On the face of a putative Flp pilus-assembly TadG-like N-terminal domain-containing protein from an unclassified Arthrobacter, the site considered here offers a binder two unlike surfaces. One is a shallow nonpolar patch of mostly small side chains on helices (L64, V65, A66, A70, A71), which gives little to grip except by close burial. The other is its polar, partly acidic surroundings: E57 and E58 on one side, and a loop running from D74 through Q75, L76, T77 and V78 to D79. A binder must fill the first without leaving charges in the second poorly matched. Every structure and outcome described here was computed, not measured: each effect rests on how a structure prediction model scored the interface.

The target sequence was: MLVVTVVLAVSSVYIGHKKLLSVADGAALAAADTYSIDVDSGGTTTPLPSLQDARVEESASGYLVATGAAARFDQLTVDPATGTADGRTARVVLTAVVRPPIVNFLVPDGIPIVVQADARAQLVR

The binder was a nanobody, numbered sequentially along its chain, and its starting sequence was: QVQLVESGGGLVQAGGSLRLSCAASGSSSSTFPIGWYRQAPGKQRELVAAITGAGSTYYADSVKGRFTLSRDNAKNTVYLQMNSLKPEDTAVYYCNVVFRPDYWGQGTQVTVSS

Predicted starting complex, target first:
């Protein structure tokens, strides 16, 4: 009984973490493919590709919305660390809760997991 | 800080329609993803539908095809059009920032009679 319960909990957390990381990878790639083309000068200029924190978060959230990730994970959250430090790399940090079967009565709040995925924005000439 | 106010709830017969409104105020940005959650008595709050600033939408399977989200960025308002309502849609409906809810408002009661 106890050994089976522990194995189920560890396996559920591992599987949940792997699945959430796969989602974070997809979200990071989606965000890295969306760069801001902003013309901020008084004249016409060639736009420079760049990532911005708000656009990374919006793109990641849009990916999560479009793929239905909210239905597959409990308490799915986009962590405020999501964004970009260098304008070239999209960083997506996701948090969710795993609720292993049978173990729910022992851990009613579930088991939190956190993942981070990075994807670099590139323009190909 | 974003403040979101729900309205539009009420009592409706099964098969009827309601339109909920979620008005944003304060220094909010229209780019934040906004979602409608609902909580029936004795049940956990669940995400029903969500829309991003770019217009991407999500609908829970239980409401897909019956509920439609739209966003009016000029008014900073998100609308949930609920059609073909069923008694199981009875709940308190809340709007909030999806994936980063800080706090919940009072919500708006939707009651669907058979």
């Amino acid at each position: 009984m106890l050994v089976v319960t522990v194995v189920l909990a560890v396996s559920s957390v591992y599987i949940g973490h792997k699945k959430l990381l796969s989602v974070a990878d997809g979200a990071a790639l989606a965000a890295a493919d969306t760069y801001s083309i902003d013309v901020d000068s008084g004249g016409t200029t060639t736009p420079l590709p760049s990532l911005q924190d708000a656009r990374v978060e919006e793109s990641a959230s849009g990916y999560l919305v479009a793929t239905g990730a909210a239905a597959r994970f409990d308490q799915l959250t986009v962590d405020p660390a999501t964004g970009t430090a260098d304008g070239r790399t999209a960083r997506v940090v996701l948090t969710a809760v795993v609720r292993p079967p049978i173990v729910n009565f022992l851990v009613p709040d579930g088991i939190p997991i956190v993942v981070q995925a990075d994807a670099r924005a590139q323009l190909v000439r | 800080q974003v403040q979101l106010v729900e309205s539009g709830g009420g009592l409706v017969q099964a098969g009827g329609s309601l339109r909920l409104s979620c008005a944003a105020s304060g220094s909010s940005s229209s780019t934040f993803p906004i979602g409608w959650y609902r909580q029936a008595p004795g049940k956990q709050r669940e995400l029903v539908a969500a829309i991003t600033g770019a217009g991407s939408t999500y609908y829970a399977d239980s409401v897909k095809g019956r509920f439609t989200l739209s966003r009016d960025n000029a008014k900073n308002t998100v609308y949930l059009q609920m059609n073909s309502l069923k008694p199981e849609d009875t709940a308190v409906y809340y709007c909030n920032v999806v994936f980063r809810p800080d706090y919940w408002g009072q919500g708006t009661q939707v009651t669907v009679s058979s």

In the starting model, binder F99 in CDR3 lay against target S61, L64, V65, A70, L76, T77 and V78, and its backbone hydrogen-bonded to that of V78. From CDR2, A50, T52 and Y58 all met V65, with Y58 also reaching G68 and A71. P33 in CDR1 rested on S61, and R100 in CDR3 formed a salt bridge with E57. Each trial replaced two binder residues in the parent, the best design up to that point.

Trial 1 combined G53I with F99Y in the starting design. G53, in CDR2, had no steady contact with the target, whereas F99 was the broad CDR3 contact described above. Following G53I + F99Y, binding to the target was predicted to be greatly reduced, and the parent was kept. Neither new side chain was placed with confidence. Tyrosine keeps the aromatic ring but adds a polar hydroxyl, which may have suited the nonpolar surroundings poorly; the bulkier I53 could also have contributed.

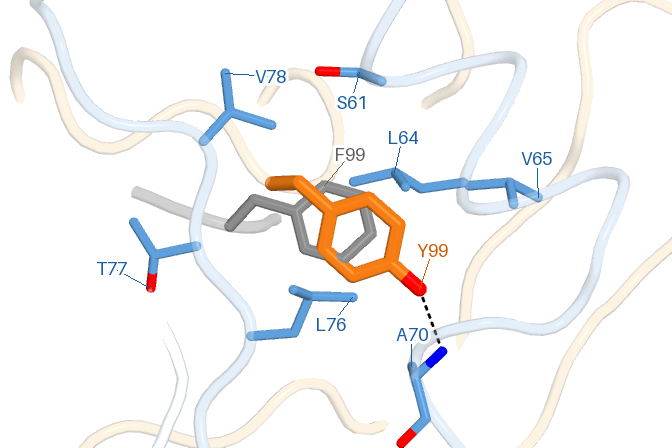
Close-up of F99Y, with the old side chain in gray, the new one in orange and target residues S61, L64, V65, A70, L76, T77 and V78 in blue. These views use one predicted model apiece and draw its polar contacts as dashes; the description keeps to bonds found in a majority of the models.

Trial 2 paired T57L with R100K. T57, in CDR2, only grazed V65, while R100 held the salt bridge with E57. The interface with the target after T57L + R100K was predicted to be about as stable as before, so the parent stayed. L57 still made only slight contact with V65, and K100 preserved the salt bridge, plausibly because lysine carries the same positive charge.

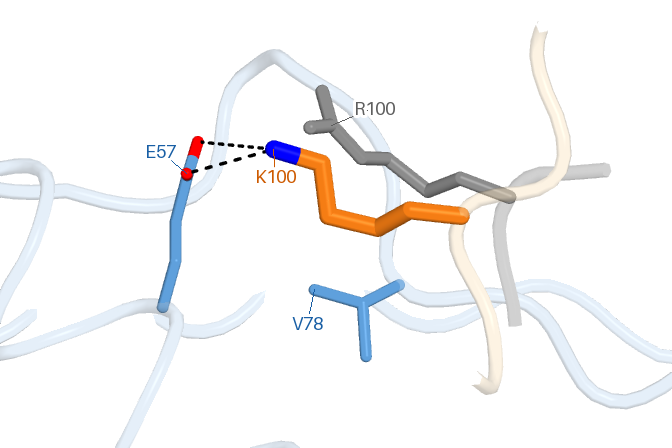
Close-up of R100K beside target residues E57 and V78.

Trial 3 joined T31I to Y58K. T31, in CDR1, made slight contact with E58; Y58 lay across V65, G68 and A71. Following T31I + Y58K, the complex with the target was predicted to be less stable, and the parent was retained. The model gave no trustworthy position for either replacement. A likely factor was the exchange of an aromatic ring for a charged chain over a nonpolar patch, though T31I was not tested apart from it.

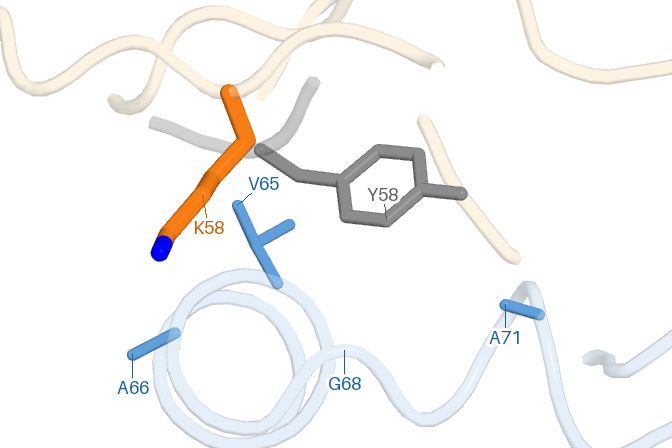
Close-up of Y58K beside target residues V65, A66, G68 and A71.

Trial 4 brought together F32H and F99I. F32, in CDR1, touched E57 lightly, and F99 filled its usual place among S61, L64, V65, A70 and the L76–V78 loop. Following F32H + F99I, binding to the target was predicted to be strongly reduced; the parent was unchanged. Both new side chains were left without a dependable placement. Isoleucine is nonpolar but smaller than phenylalanine and lacks its ring, so it may have filled the site less well.

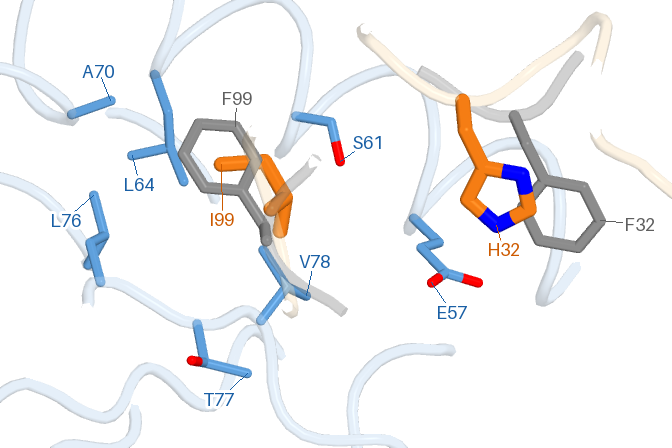
Close-up of F99I and F32H beside target residues E57, S61, L64, A70, L76, T77 and V78.

Trial 5 set S56A alongside F99E. S56, in CDR2, brushed V65, and F99 again supplied the broad nonpolar contact. The interface with the target after S56A + F99E was predicted to be far less stable, and the parent was kept. Neither new residue could be located reliably. Placing a negative charge where a nonpolar ring had been buried is the probable reason, since S56 had contributed little contact.

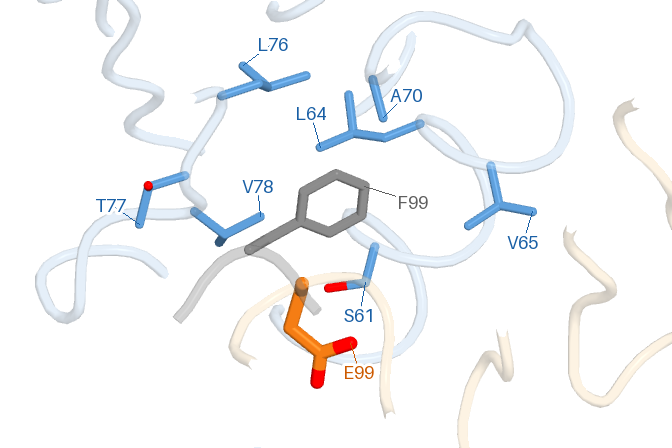
Close-up of F99E beside target residues S61, L64, V65, A70, L76, T77 and V78.

Trial 6 tested G53A with S56M. G53 had no steady partner on the target, and S56 made only its slight contact with V65. Following G53A + S56M, the complex with the target was predicted to be about equally stable, so the parent remained in place. A53 came lightly against E58, and M56 settled on A66. The added nonpolar contact brought no clear predicted gain, and the contacts do not show why.

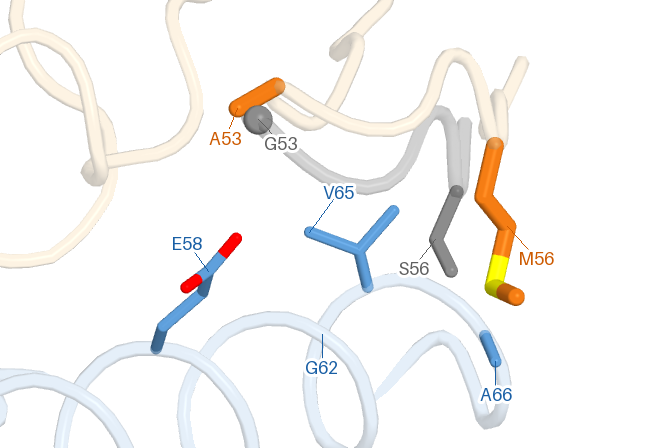
Close-up of S56M and G53A beside target residues E58, G62, V65 and A66.

Trial 7 coupled F32T with P101R. F32 touched E57 slightly, and P101, in CDR3, had no steady contact. Following F32T + P101R, binding to the target was predicted to be enhanced, and this design became the parent. T32 now lay lightly against E58, and R101 formed a salt bridge with D79, while the neighboring R100 lost its own with E57. The new pairing of opposite charges may have helped, but the share owed to F32T is unknown.

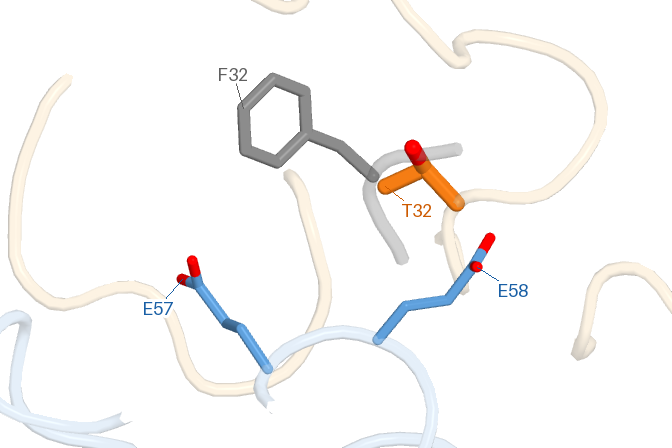
Close-up of F32T beside target residues E57 and E58.

Trial 8 added S28G and A54D to that parent. S28, in CDR1, made slight contact with E58; A54, in CDR2, had no steady contact. The interface with the target after S28G + A54D was predicted to be more stable, and both replacements were carried forward. G28 still only skimmed E58 and D54 met nothing steadily, but T32 gained a hydrogen bond to E58. That bond may account for part of the gain; the contacts do not say which replacement brought it about.

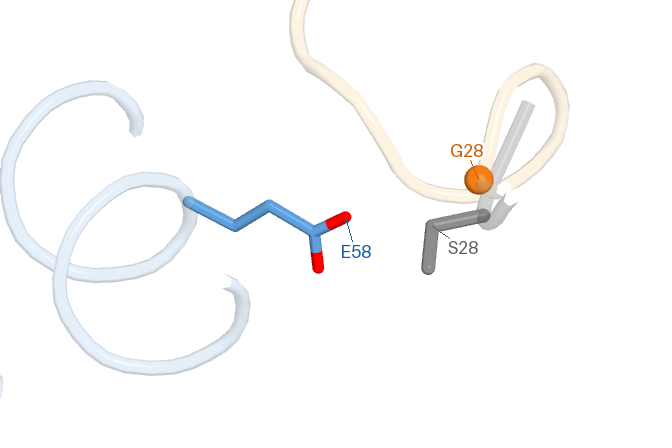
Close-up of S28G beside target residue E58.

Trial 9 combined S29A with R101G. S29, in CDR1, had no steady contact with the target, and R101 held the salt bridge with D79. Following S29A + R101G, the complex with the target was predicted to be less stable, and the parent stayed. A29 also made no steady contact, while G101 could do no more than graze T77. Loss of the charged side chain facing D79 is the likelier cause.

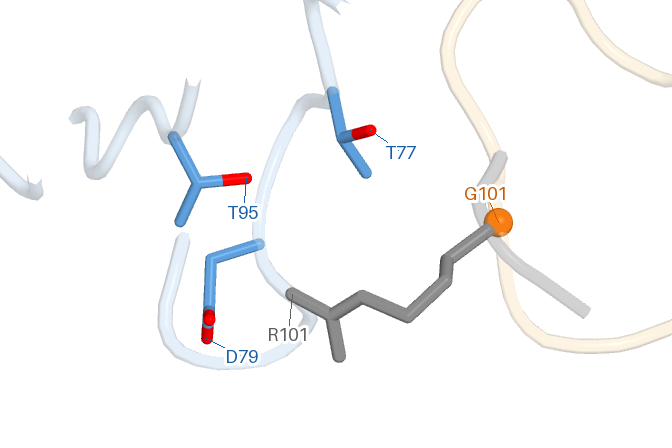
Close-up of R101G beside target residues T77, D79 and T95.

Trial 10 again used S29A, this time with S56V. S29 was without steady contact, and S56 still only brushed V65. Following S29A + S56V, binding to the target was predicted to be enhanced, and the pair entered the parent. A29 remained without steady contact, but V56 rested on A66. A small nonpolar side chain plausibly suited that alanine better than serine did, although S29A cannot be excluded as a contributor.

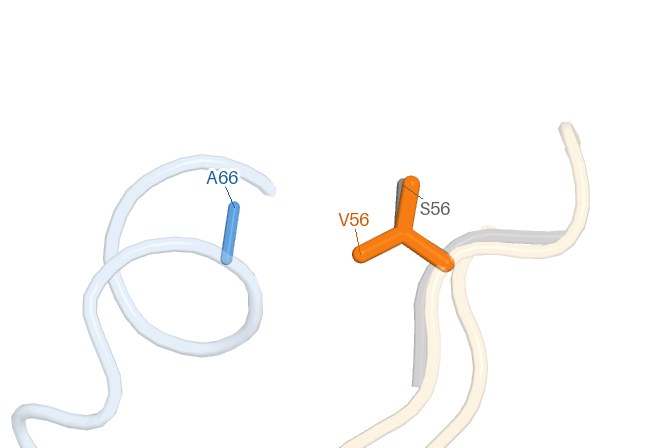
Close-up of S56V beside target residue A66.

Trial 11 placed A50E with R100L. A50, in CDR2, packed against V65; R100, no longer paired with E57, made slight contact with T77. The interface with the target after A50E + R100L was predicted to be far less stable, and the parent was kept. Neither replacement was positioned with confidence. A larger, charged side chain facing V65 was probably unfavorable, but the loss of arginine at position 100 may also have mattered.

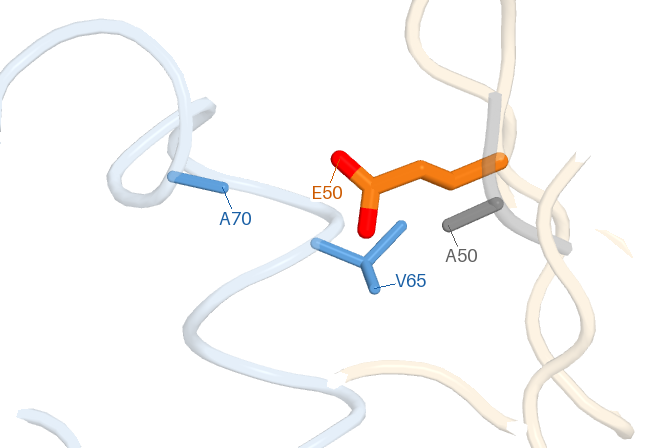
Close-up of A50E beside target residues V65 and A70.

Trial 12 joined G28V to F99L. G28 lay lightly against E58, while F99 packed on S61, L64, A70, L76, T77 and V78 and kept its backbone hydrogen bond with V78. Following G28V + F99L, the complex with the target was predicted to be far less stable, and the parent was unchanged. Both new residues lacked a reliable placement. Leucine is nonpolar but not aromatic, which may have left the F99 site poorly filled.

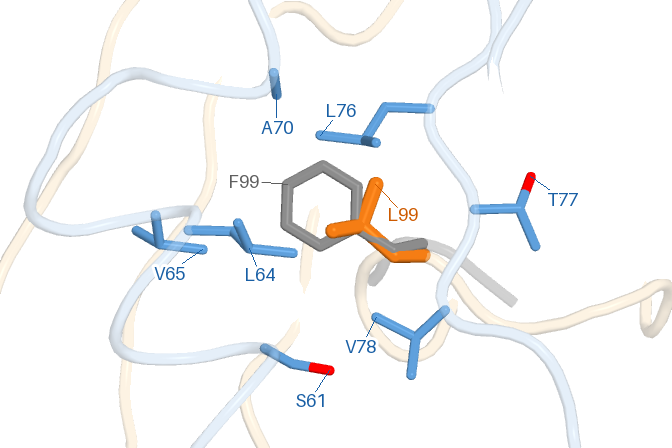
Close-up of F99L beside target residues S61, L64, V65, A70, L76, T77 and V78.

Trial 13 altered two CDR3 residues together, F99I and R101L. The first removed the ring set among S61, L64, A70 and the L76–V78 loop; the second removed the partner of D79. Following F99I + R101L, binding to the target was predicted to be greatly reduced, and the parent was retained. Neither side chain was confidently placed. Loss of the ring and loss of the positive charge are both plausible causes, and the trial could not separate them.

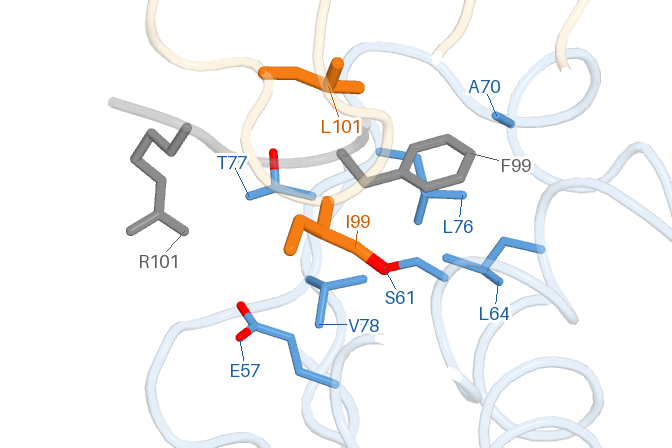
Close-up of F99I and R101L beside target residues E57, S61, L64, A70, L76, T77 and V78.

Trial 14 combined G28R with P33S. G28 touched E58 slightly, and P33 packed on E58 and S61. The interface with the target after G28R + P33S was predicted to be about as stable as before, so the parent stayed. R28 formed a salt bridge with E58 and lay against target A54, but it also came close to the like-charged target R55. S33 only skimmed G62, and T32 lost its hydrogen bond to E58. The new charge pairing may simply have offset these losses.

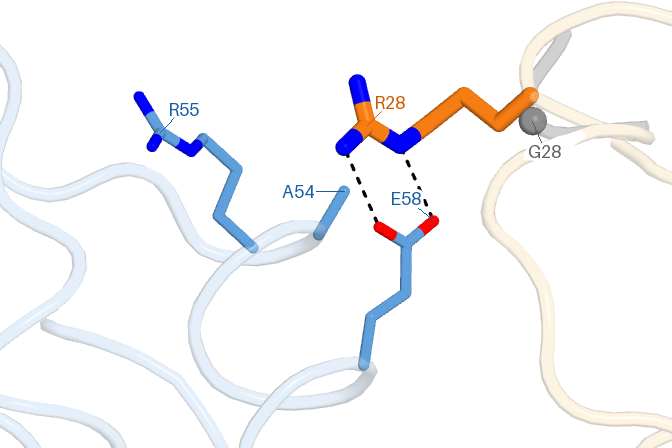
Close-up of G28R beside target residues A54, R55 and E58.

Trial 15 paired Y58T with R101Q. Y58 now packed on G68 and A70, and R101 bridged to D79. Following Y58T + R101Q, the complex with the target was predicted to be far less stable, and the parent was kept. T58 packed on V65 instead, Q101 made slight contact with L76 and T77, and the framework residue Q44 lost its hydrogen bond to target Q75. Glutamine is polar but uncharged, so it could not replace the salt bridge; the smaller T58 may have added to the loss.

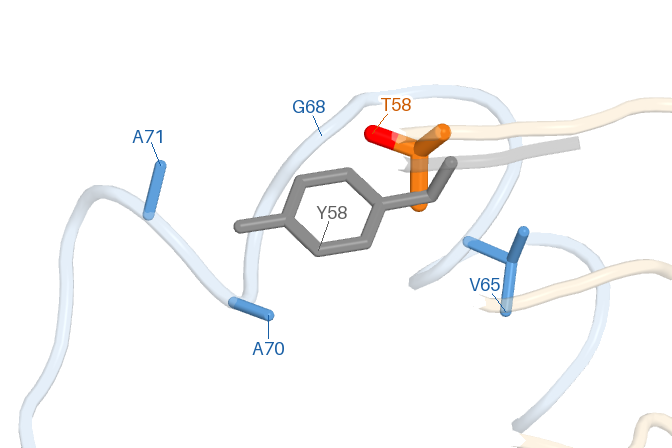
Close-up of Y58T beside target residues V65, G68, A70 and A71.

Trial 16 changed neighboring CDR1 residues with T31Y and T32K. Both threonines hydrogen-bonded to E58 in the parent. Following T31Y + T32K, binding to the target was predicted to be strongly reduced, and the parent was unchanged. K32 gained a salt bridge with E58 and R101 came against T77, but Y31 merely brushed E58 and P33 no longer packed on it. The loss of both threonine hydrogen bonds may have mattered, yet the contacts do not fully explain so large a drop.

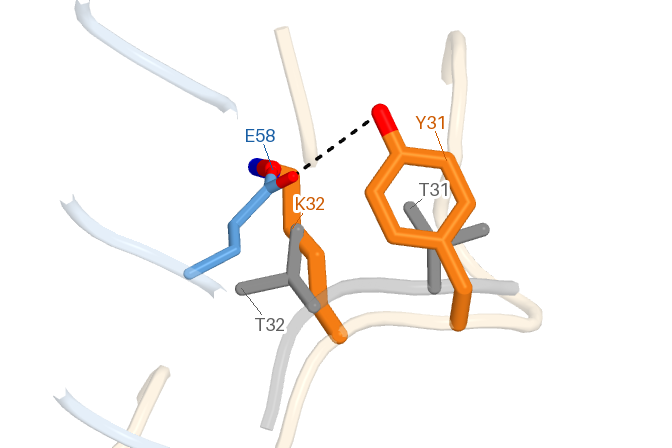
Close-up of T32K and T31Y beside target residue E58.

Trial 17 tested T52V with R100E. T52, in CDR2, packed on G62 and V65, and R100 touched T77 lightly. The interface with the target after T52V + R100E was predicted to be far less stable, and the parent was retained. Contacts at both positions were nevertheless much the same as before, and R101 also packed on T77. A negative charge so near the acidic surroundings is one possible reason, but the contacts themselves do not reveal it.

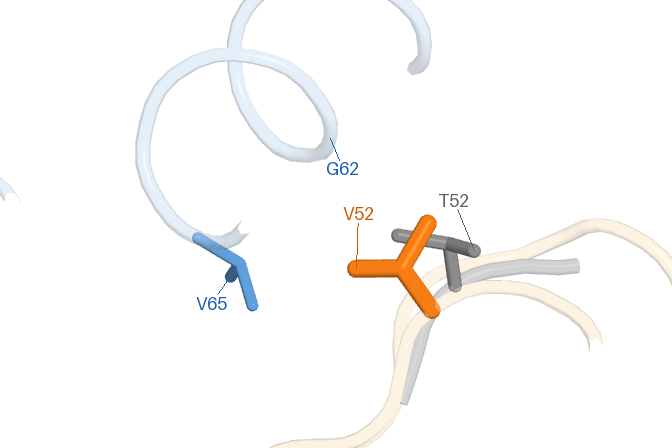
Close-up of T52V beside target residues G62 and V65.

Trial 18 combined T52R with Y58L. T52 packed on G62 and V65, and Y58 on G68 and A70. Following T52R + Y58L, the complex with the target was predicted to be less stable, and the parent stayed. The R52 side chain hydrogen-bonded to the backbone of G62 and still packed on G62 and V65, while L58 lay on V65 and G68. The T32 backbone also hydrogen-bonded to E58, but P33 lost its packing on E58 and V98 its packing on V65. The new polar contacts evidently did not compensate, perhaps because leucine lacks the tyrosine ring.

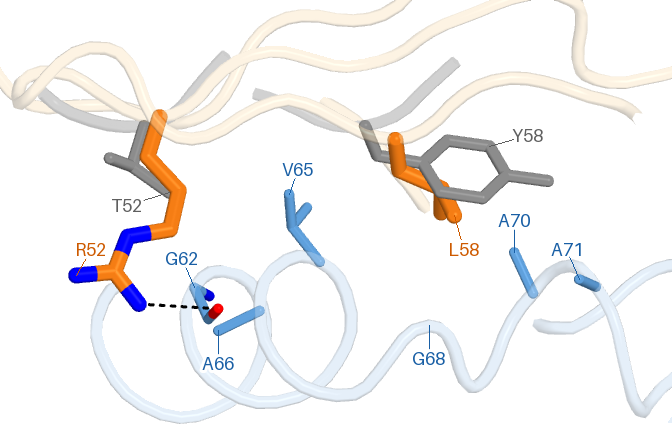
Close-up of Y58L and T52R beside target residues G62, V65, A66, G68, A70 and A71.

The best design overall was therefore the parent set in trial 10, carrying S28G, S29A, F32T, A54D, S56V and P101R. It was predicted to bind far better than the starting design, with a confidently modeled interface. Its sequence was: QVQLVESGGGLVQAGGSLRLSCAASGSGASTTPIGWYRQAPGKQRELVAAITGDGVTYYADSVKGRFTLSRDNAKNTVYLQMNSLKPEDTAVYYCNVVFRRDYWGQGTQVTVSS

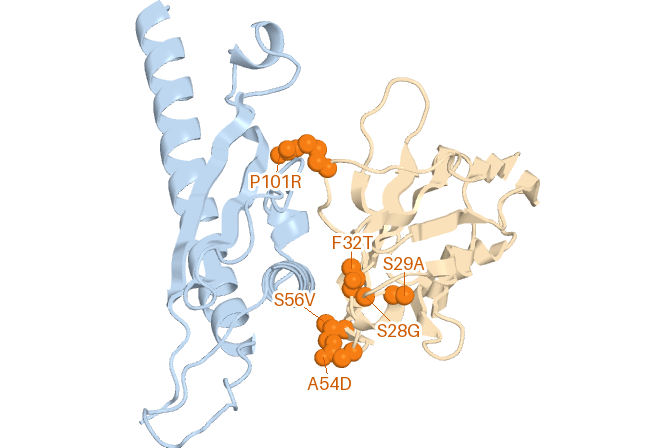
The whole final complex, with the target in pale blue, the binder in pale orange and the side chains that differ from the start as orange spheres.

Taken together, the predictions favored a binder that buries an aromatic ring in the nonpolar patch and meets the acidic surroundings with matched polar or positive groups. Position 99 carried the center of the interface, and phenylalanine was preferred there: tyrosine, isoleucine, leucine and glutamate all accompanied large predicted losses, though always with a second replacement. At position 58, tyrosine was favored over lysine, threonine and leucine, with the same reservation. Small residues served at the other CDR2 contacts: alanine at 50 and threonine at 52 against V65, and valine at 56 against A66. Glutamate at 50 is best avoided on this evidence.

Arginine at position 101, facing D79, was the favored charged contact; glycine, leucine and glutamine there all came with predicted losses. Position 100 was less clear. Its salt bridge with E57 proved dispensable and lysine was tolerated, but leucine and glutamate appeared only in much weaker designs. In CDR1, threonines at 31 and 32 suited E58 through hydrogen bonds, and a new salt bridge from lysine at 32 did not rescue the pair that contained it. Added contacts alone were thus a poor guide: the predictions favored keeping the F99 and Y58 rings, placing positive charge opposite D79, and avoiding charge against the nonpolar patch.